# Nanobody substitutions against a heavy-metal-associated domain

The target is a heavy-metal-associated domain-containing protein from Eubacteriales, possibly represented here by a single domain.

Target sequence: MKKKITITGMNCGHCVARVKGIFEENNKVNNVEVMLEGSYVLLDSTLSDEEIVKILGEDYPVVSIEELLA

Starting nanobody (VHH) sequence: QVQLVESGGGLVQAGGSLRLSCAASGRTSSLSTMAWFRQAPGKEREFVAAVTWKGRTYYADSVKGRFTISRDNAKNTVFLQMNSLKPEDTAVYYCAADELVRARFRESDFDYWGQGTQVTVSS

Here is the predicted structure of the unmutated complex.
Amino acid sequence: MKKKITITGMNCGHCVARVKGIFEENNKVNNVEVMLEGSYVLLDSTLSDEEIVKILGEDYPVVSIEELLA
Amino acid sequence: QVQLVESGGGLVQAGGSLRLSCAASGRTSSLSTMAWFRQAPGKEREFVAAVTWKGRTYYADSVKGRFTISRDNAKNTVFLQMNSLKPEDTAVYYCAADELVRARFRESDFDYWGQGTQVTVSS
């Protein structure tokens, strides 16, 4: 399932790497791309929306999650 | 559906070493993070170290360079090697597990806990 997750708290390039690394450590994640401009994550995973919010926690509050349809 | 059992605690003099073990049983294939927390008398439980299924490690500043966490996924066991022990390390040490790898390692985010093992460091 591919999703676009818009977040706050991601203000610099090392935050991009940290967010990418956190998702990559989770077994349910197949692919992750993190975009500083626009502050979002493109995620291919079997994670639920609740799990995504839990992973990001208070450091990266979730604004929205959108499913990406073909 | 996951049980965690700690072992290896005891009494040791300052400067000494101990190795803690935590054996996981049940549905262990979903445990993405395993961690150690500790609680000293009169204090809140605090994070010590964590290791992910893929082997990435994290440490509290107070233990960096002295403690080493490791994990044997085939045996579903996590270890904490504690070197250069100080009286301030005296606490009950708890093994904990989380099905996710999260941005922070907070006590409230871990659903599975062991019973704890006492570590006492004498001066």
């Amino acid at each position: 399932m591919k999703k676009k997750i818009t977040i706050t708290g991601m203000n610099c390039g090392h935050c991009v790497a940290r967010v990418k690394g956190i998702f990559e450590e989770n077994n349910k994640v197949n692919n992750v791309e993190v975009m500083l401009e626009g502050s979002y994550v493109l995620l291919d995973s079997t994670l639920s929306d609740e799990e995504i919010v839990k992973i990001l926690g208070e450091d990266y509050p979730v604004v929205s999650i959108e499913e990406l349809l073909a | 559906q996951v049980q965690l059992v700690e072992s290896g605690g005891g009494l040791v003099q300052a400067g000494g070493s101990l190795r803690l073990s935590c054996a996981a049983s049940g549905r262990t294939s979903s445990l993405s993070t395993m961690a150690w927390f500790r609680q000293a008398p009169g204090k809140e439980r605090e994070f010590v170290a964590a290791v992910t299924w893929k082997g990435r490690t994290y440490y509290a500043d107070s233990v960096k360079g002295r403690f080493t966490i490791s994990r044997d996924n085939a045996k579903n066991t996590v270890f904490l090697q504690m070197n250069s022990l100080k009286p301030e390390d005296t606490a009950v040490y708890y093994c904990a597990a989380d099905e996710l790898v999260r941005a922070r390692f907070r006590e409230s985010d871990f659903d599975y806990w062991g019973q704890g093992t006492q570590v006492t460091v004498s001066s």

The site on the target spans two helical stretches and their adjoining loops. Hydrophobic residues such as I22, I55 and Y60 lie among polar and charged ones, including R18, E25, N26, N27, E58 and D59. The starting binder engages it mainly through its CDR2 and CDR3 loops.

Numbering is sequential along each chain and follows no antibody scheme. All structures are predictions, and every effect comes from comparing computed interfaces, with nothing measured. Each variant is built on the best design so far, called the reference, and compared with it.

## 1. L to F at position 100

L to F at position 100, in CDR3, is predicted to yield a far looser binder. The leucine rests against target E51, K54 and I55. Phenylalanine keeps E51 and I55 but loses target K54, a contact that binder R102 also loses. The rigid ring probably fits this helix face less well than a branched aliphatic side chain. L100 stays.

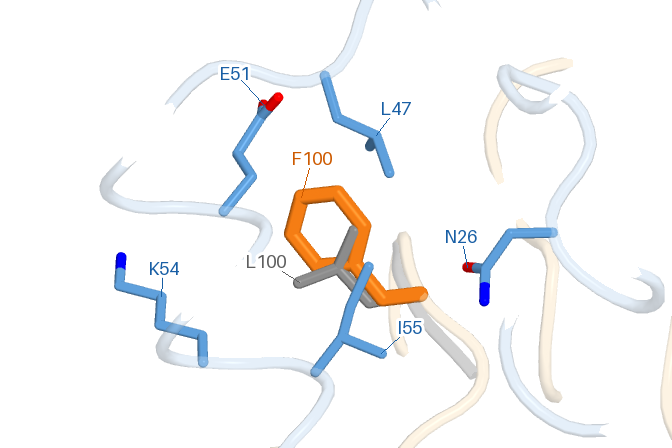
L to F at position 100, with the old side chain gray, the new one orange, and target N26, L47, E51, K54 and I55 blue. Dashes in these pictures mark polar contacts in a single prediction; only those that persist from model to model count as bonds in the text.

## 2. K to E at position 54

With K to E at position 54, in CDR2, the variant is computed to bind far more weakly than the reference. Binder K54 hydrogen-bonds to the backbone of target E24 and lies against E25, whereas the glutamate variant cannot be placed reliably. Losing a donor and adding negative charge beside these acidic residues is the likely cause. The lysine stays.

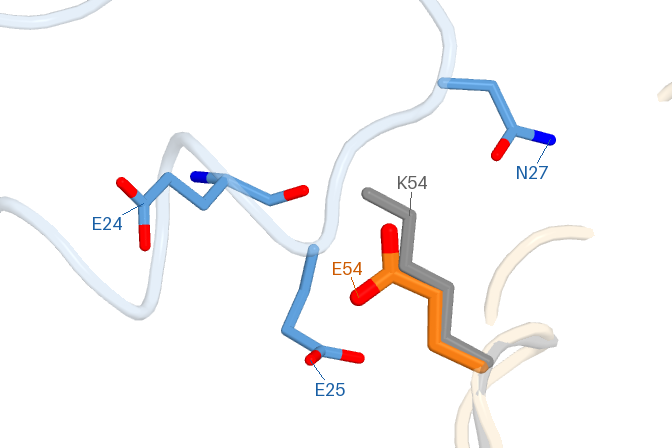
K to E at position 54, laid onto the earlier design's pose, near target E24, E25 and N27.

## 3. V to G at position 101

Against the target, V to G at position 101 performs far worse than the reference in the prediction. This CDR3 valine contacts target E25 and N26, and its backbone hydrogen-bonds to N26. With glycine, no dependable binding arrangement emerges. Removing the side chain plausibly costs packing and loosens the loop, and V101 is retained.

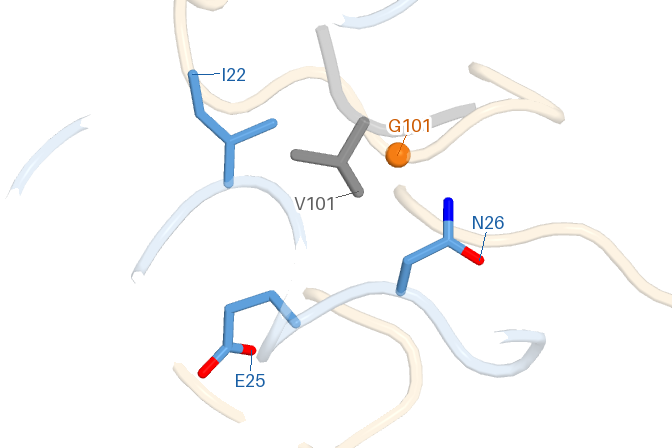
V to G at position 101, with target I22, E25 and N26.

## 4. V to L at position 101

The predicted effect of V to L at position 101 is much weaker binding. Leucine is hydrophobic too, yet valine's contacts with target E25 and N26 give way to an uncertain pose. Together with the glycine result, this suggests a position that needs valine's particular size and beta-branched shape. V101 again stays.

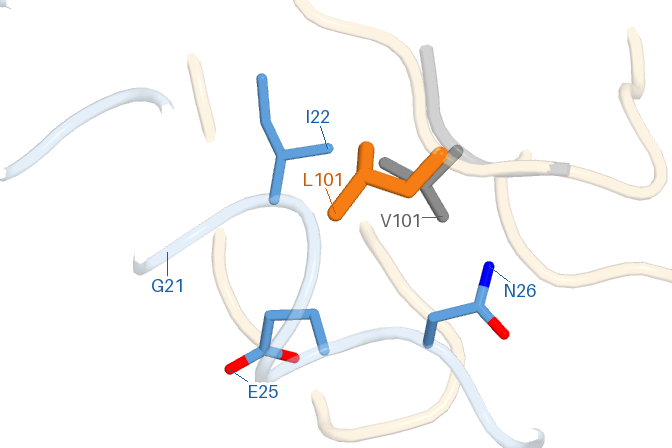
V to L at position 101, with target G21, I22, E25 and N26.

## 5. R to K at position 104 and R to G at position 106

The form with R to K at position 104 and R to G at position 106, both in CDR3, is expected to grip the target far less tightly. Lysine preserves the packing and salt bridge with target D59 and avoids R104's close approach to the like-charged target R18. Glycine gives up the salt bridge from R106 to target E58. That loss is a plausible cause, but neither substitution is tested alone. Both arginines stay.

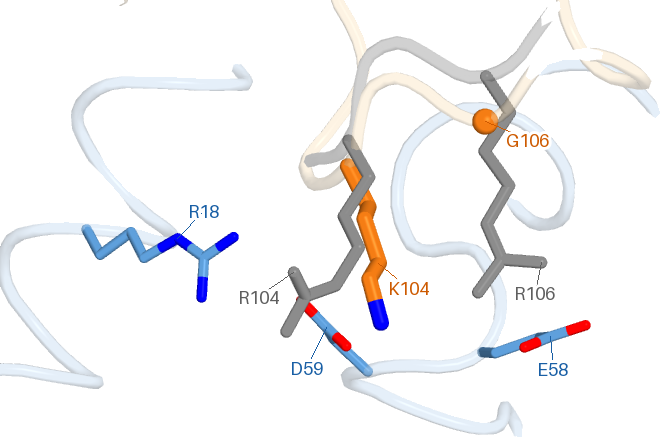
R to K at position 104 and R to G at position 106, with target R18, E58 and D59.

## 6. T to N at position 52

T to N at position 52, in CDR2, yields a much looser binder in the model. Threonine both hydrogen-bonds to target E25 and sits against it. Asparagine can also donate a hydrogen bond, but this variant has no well-defined placement, so the reach and shape of the side chain probably matter. T52 is kept.

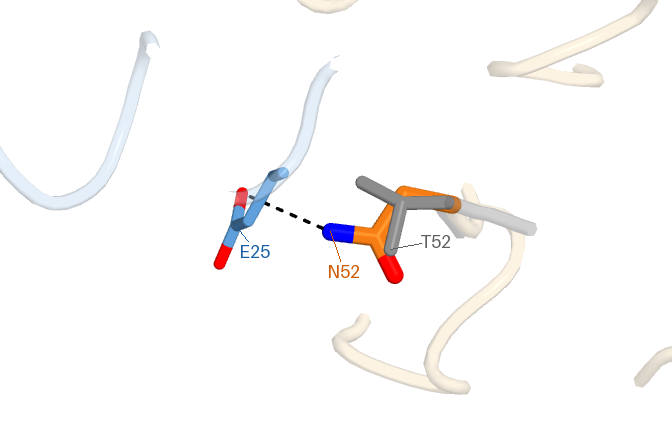
T to N at position 52, with target E25.

## 7. A to I at position 103

With A to I at position 103, in CDR3, the variant is predicted to bind more strongly than the reference. Alanine's backbone hydrogen-bonds to target R18 and to the backbone of I55, but its packing is limited to Y60. Isoleucine retains all of this and also packs against target R18, I22, L56 and D59. It appears to fill a largely hydrophobic pocket that a methyl group leaves partly empty. This variant becomes the reference.

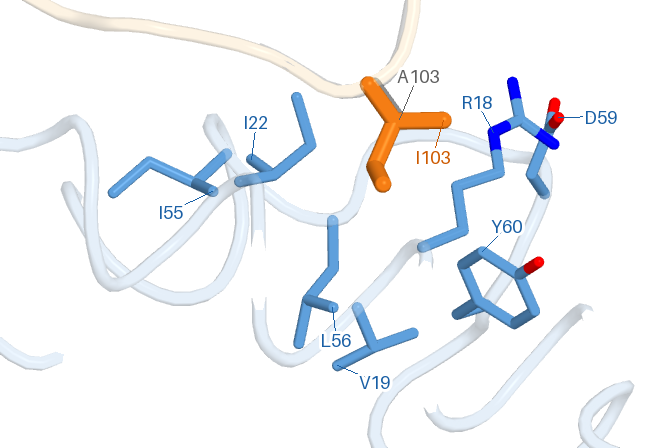
A to I at position 103, with target R18, V19, I22, I55, L56, D59 and Y60.

## 8. S to F at position 29 and R to Q at position 102

The variant with S to F at position 29 and R to Q at position 102 is computed to perform far worse than the reference. S29, in CDR1, only grazes target N27, while R102, in CDR3, lies along target K54 and I55. The altered binder cannot be positioned with confidence, and the two effects cannot be separated. Neither substitution is kept.

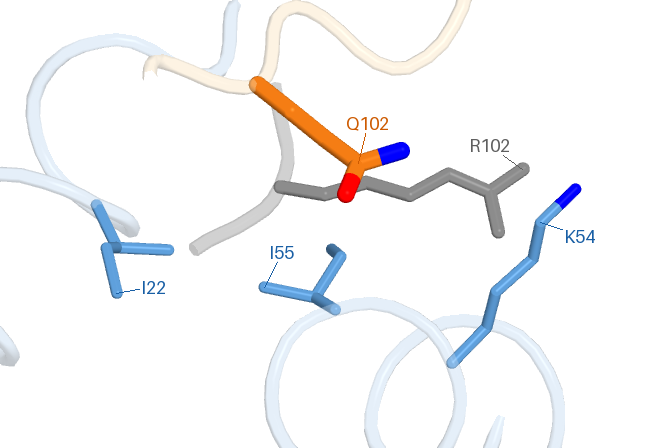
R to Q at position 102, with target I22, K54 and I55.

## 9. S to R at position 32

The expected effect of S to R at position 32, in CDR1, is much weaker binding. Serine makes only marginal contact with target N27, yet arginine leaves the complex without a trustworthy pose. Its bulk or positive charge may be unwelcome here, though no contact establishes this. The reference is unchanged.

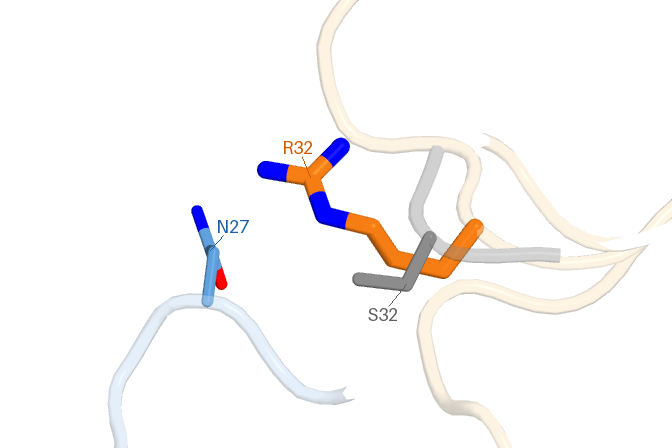
S to R at position 32, with target N27.

## 10. S to F at position 29 and R to Y at position 104

The form with S to F at position 29 and R to Y at position 104 is modelled as gripping far less tightly. S29 hardly reaches target N27, whereas R104 forms a salt bridge with target D59 that tyrosine cannot reproduce. The new pose is unreliable. Since F29 also appears in variant 8 and never alone, either substitution could be responsible. Both are dropped.

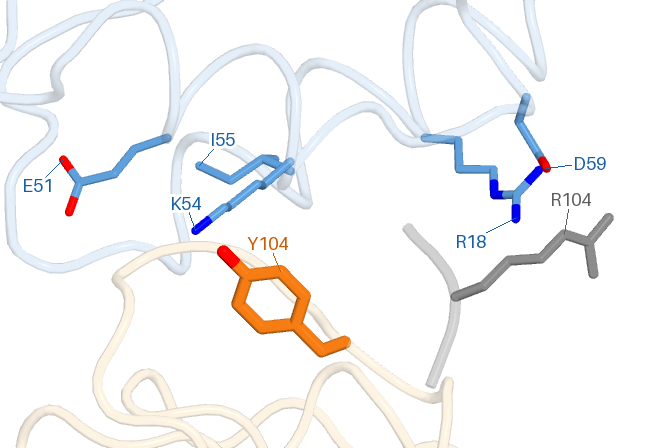
R to Y at position 104, laid onto the earlier design's pose, near target R18, E51, K54, I55 and D59.

## 11. R to S at position 102

R to S at position 102 is predicted to yield a far looser binder. Arginine's contacts with target K54 and I55 are replaced by an unsettled pose. R102 makes no salt bridge with the target, so its value may lie in the packing surface of its long side chain, which serine lacks. R102 stays.

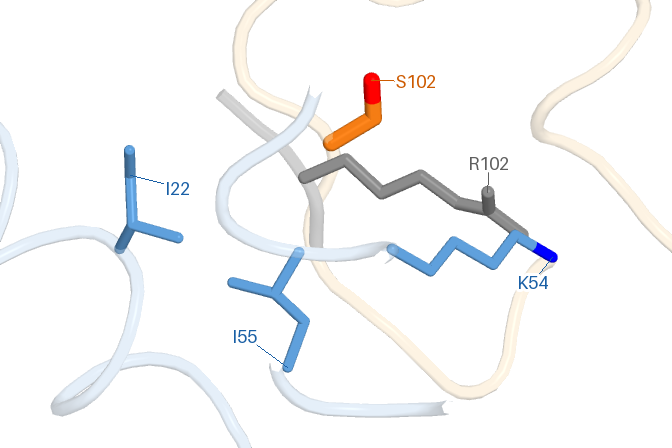
R to S at position 102, with target I22, K54 and I55.

## 12. R to N at position 56

With R to N at position 56, in CDR2, the variant is expected to bind more weakly than the reference. Arginine rests against target E25. Asparagine keeps that contact, and both it and binder Y58 gain a hydrogen bond to E25. These gains do not explain the decline, although losing positive charge near an acidic patch might. R56 stays.

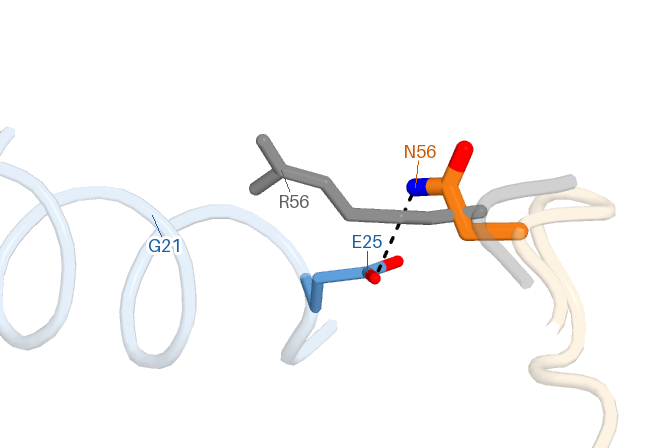
R to N at position 56, with target G21 and E25.

## 13. Y to N at position 58 and R to W at position 102

The variant with Y to N at position 58 and R to W at position 102 performs far worse than the reference in the model. Y58, in CDR2, brushes target I22 and E25, and R102 contacts target K54 and I55. No credible pose results from the pair. Position 102 is already sensitive on its own, but N58 may contribute, and both substitutions are discarded.

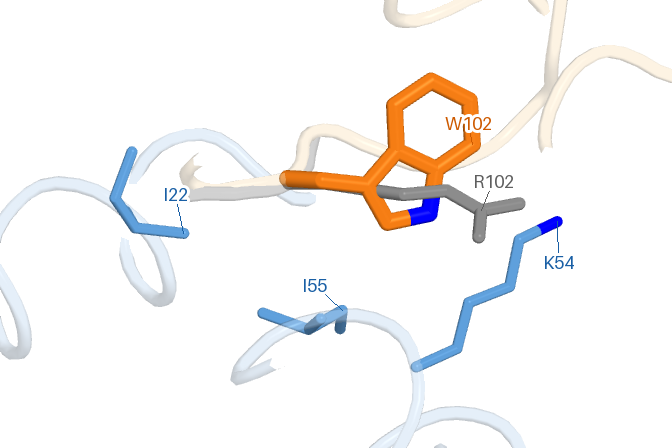
R to W at position 102, with target I22, K54 and I55.

## 14. T to I at position 33 and W to Y at position 53

The predicted effect of T to I at position 33 with W to Y at position 53 is stronger binding. In CDR2, tryptophan scarcely meets target N27, while the smaller tyrosine packs against it. Position 33, in CDR1, has no consistent target contact before or after. The N27 contact may explain the gain, but I33 could act indirectly on loop shape. Both enter the new reference.

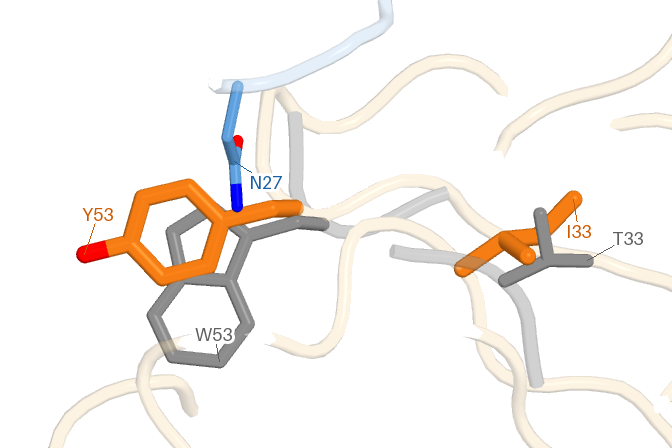
W to Y at position 53 and T to I at position 33, with target N27.

## 15. I to D at position 103

The form with I to D at position 103 is computed to grip far less tightly. In the current reference, isoleucine contacts target R18, V19, I22, L56, D59 and Y60. Aspartate gains a salt bridge with R18 but packs only against I22, loses the backbone hydrogen bonds and sits near the like-charged D59. Binder R102 also loses target I55. The salt bridge apparently cannot repay the cost of putting a charge in this pocket. I103 stays.

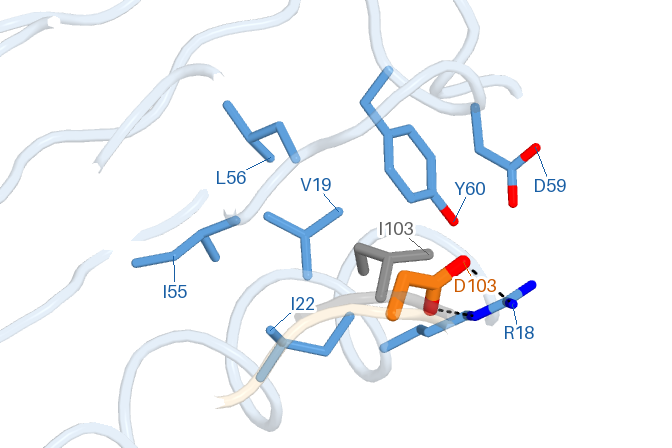
I to D at position 103, with target R18, V19, I22, I55, L56, D59 and Y60.

## 16. S to D at position 32

S to D at position 32 is predicted to yield a tighter binder. Serine in the current reference hydrogen-bonds to target N27. Aspartate bonds to both the side chain and backbone of N27 and packs against it. Binder K54 gains contact with N27 while Y53 loses it. A short carboxylate seems well suited to accepting hydrogen bonds from this loop, and the variant becomes the reference.

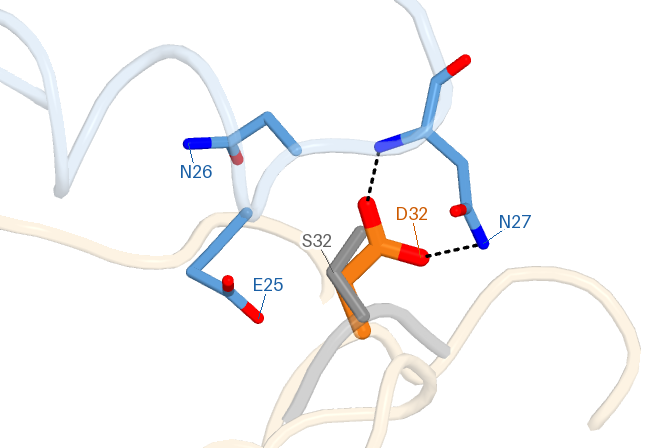
S to D at position 32, with target E25, N26 and N27.

## 17. I to F at position 103

With I to F at position 103, the variant is modelled as binding more weakly than the reference. Phenylalanine still contacts most of the pocket, but the backbone hydrogen bonds to target R18 and I55 disappear. Binder K54, R102 and R104 lose packing against target N27, I55 and D59, respectively. Binder V101 gains target I22, while binder E99 approaches the like-charged target E51. The larger ring probably displaces the loop, and I103 is retained.

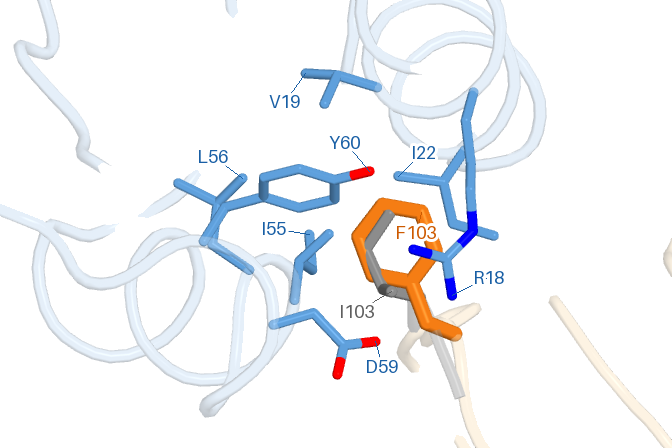
I to F at position 103, with target R18, V19, I22, I55, L56, D59 and Y60.

## 18. R to I at position 102

Against the target, R to I at position 102 is expected to perform far worse than the reference. Arginine now contacts only target I55, and isoleucine touches target K54 instead. Binder I103 loses its backbone hydrogen bond to target R18, and the binder's own K54 loses packing against target E25 and N27. These scattered losses suggest that R102 helps seat the binder as a whole. It stays.

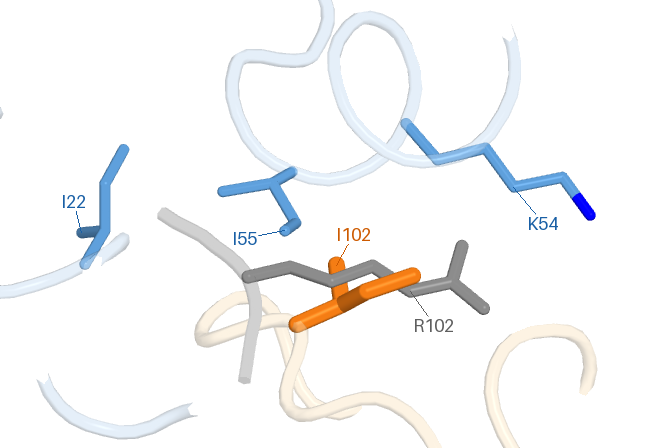
R to I at position 102, with target I22, K54 and I55.

## 19. D to K at position 32

The computed effect of D to K at position 32 is much weaker binding. Lysine still lies against target N27 but loses aspartate's hydrogen bonds. Binder Y53 regains contact with N27 as binder K54 loses it. Like the arginine result, this suggests that a short hydrogen-bond acceptor suits the position better than a long, positive side chain. D32 stays.

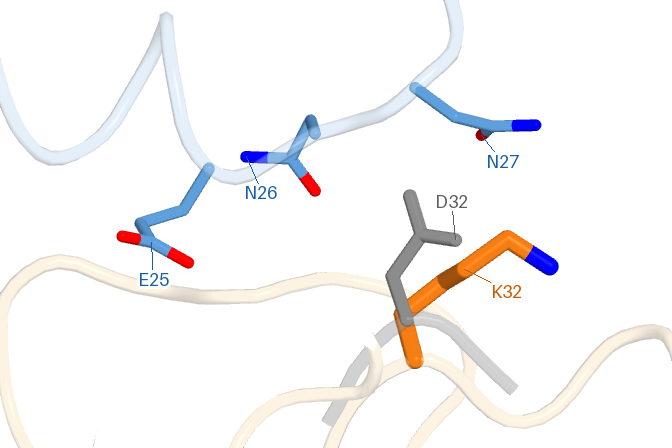
D to K at position 32, with target E25, N26 and N27.

## The resulting design

The best design is variant 16, which carries S to D at position 32, T to I at position 33, W to Y at position 53 and A to I at position 103. It is predicted to bind far better than the starting nanobody, and its interface is modelled with confidence.

Final sequence: QVQLVESGGGLVQAGGSLRLSCAASGRTSSLDIMAWFRQAPGKEREFVAAVTYKGRTYYADSVKGRFTISRDNAKNTVFLQMNSLKPEDTAVYYCAADELVRIRFRESDFDYWGQGTQVTVSS

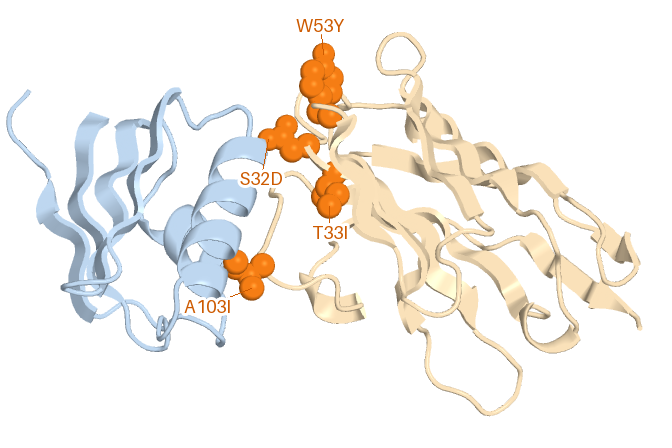
The whole final complex, with the target pale blue, the binder pale orange, and side chains that differ from the start as orange spheres.

## What this target wants from a binder

In CDR3, the predictions favor a medium-sized, branched hydrophobic residue at position 103. Isoleucine reaches target V19, I22, L56 and Y60 while preserving backbone hydrogen bonds to R18 and I55. Alanine appears too small, phenylalanine too large and aspartate too polar. Binder L100, V101 and R102 fare better than every replacement tried. R104 and R106 supply positive charge for target D59 and E58, although they are only tested in paired substitutions.

Along target E24 to N27, the predictions favor the compact hydrogen-bonding threonine at binder position 52, positive side chains at 54 and 56, and aspartate at 32. Binder I33 and Y53 are supported only as a pair.

The predictions disfavor negative charge at binder positions 54 and 103, long positive side chains at 32, and changes of size or shape from 100 to 102. A new hydrogen bond or salt bridge is not enough in these models if it comes at the expense of close packing or complementary charge.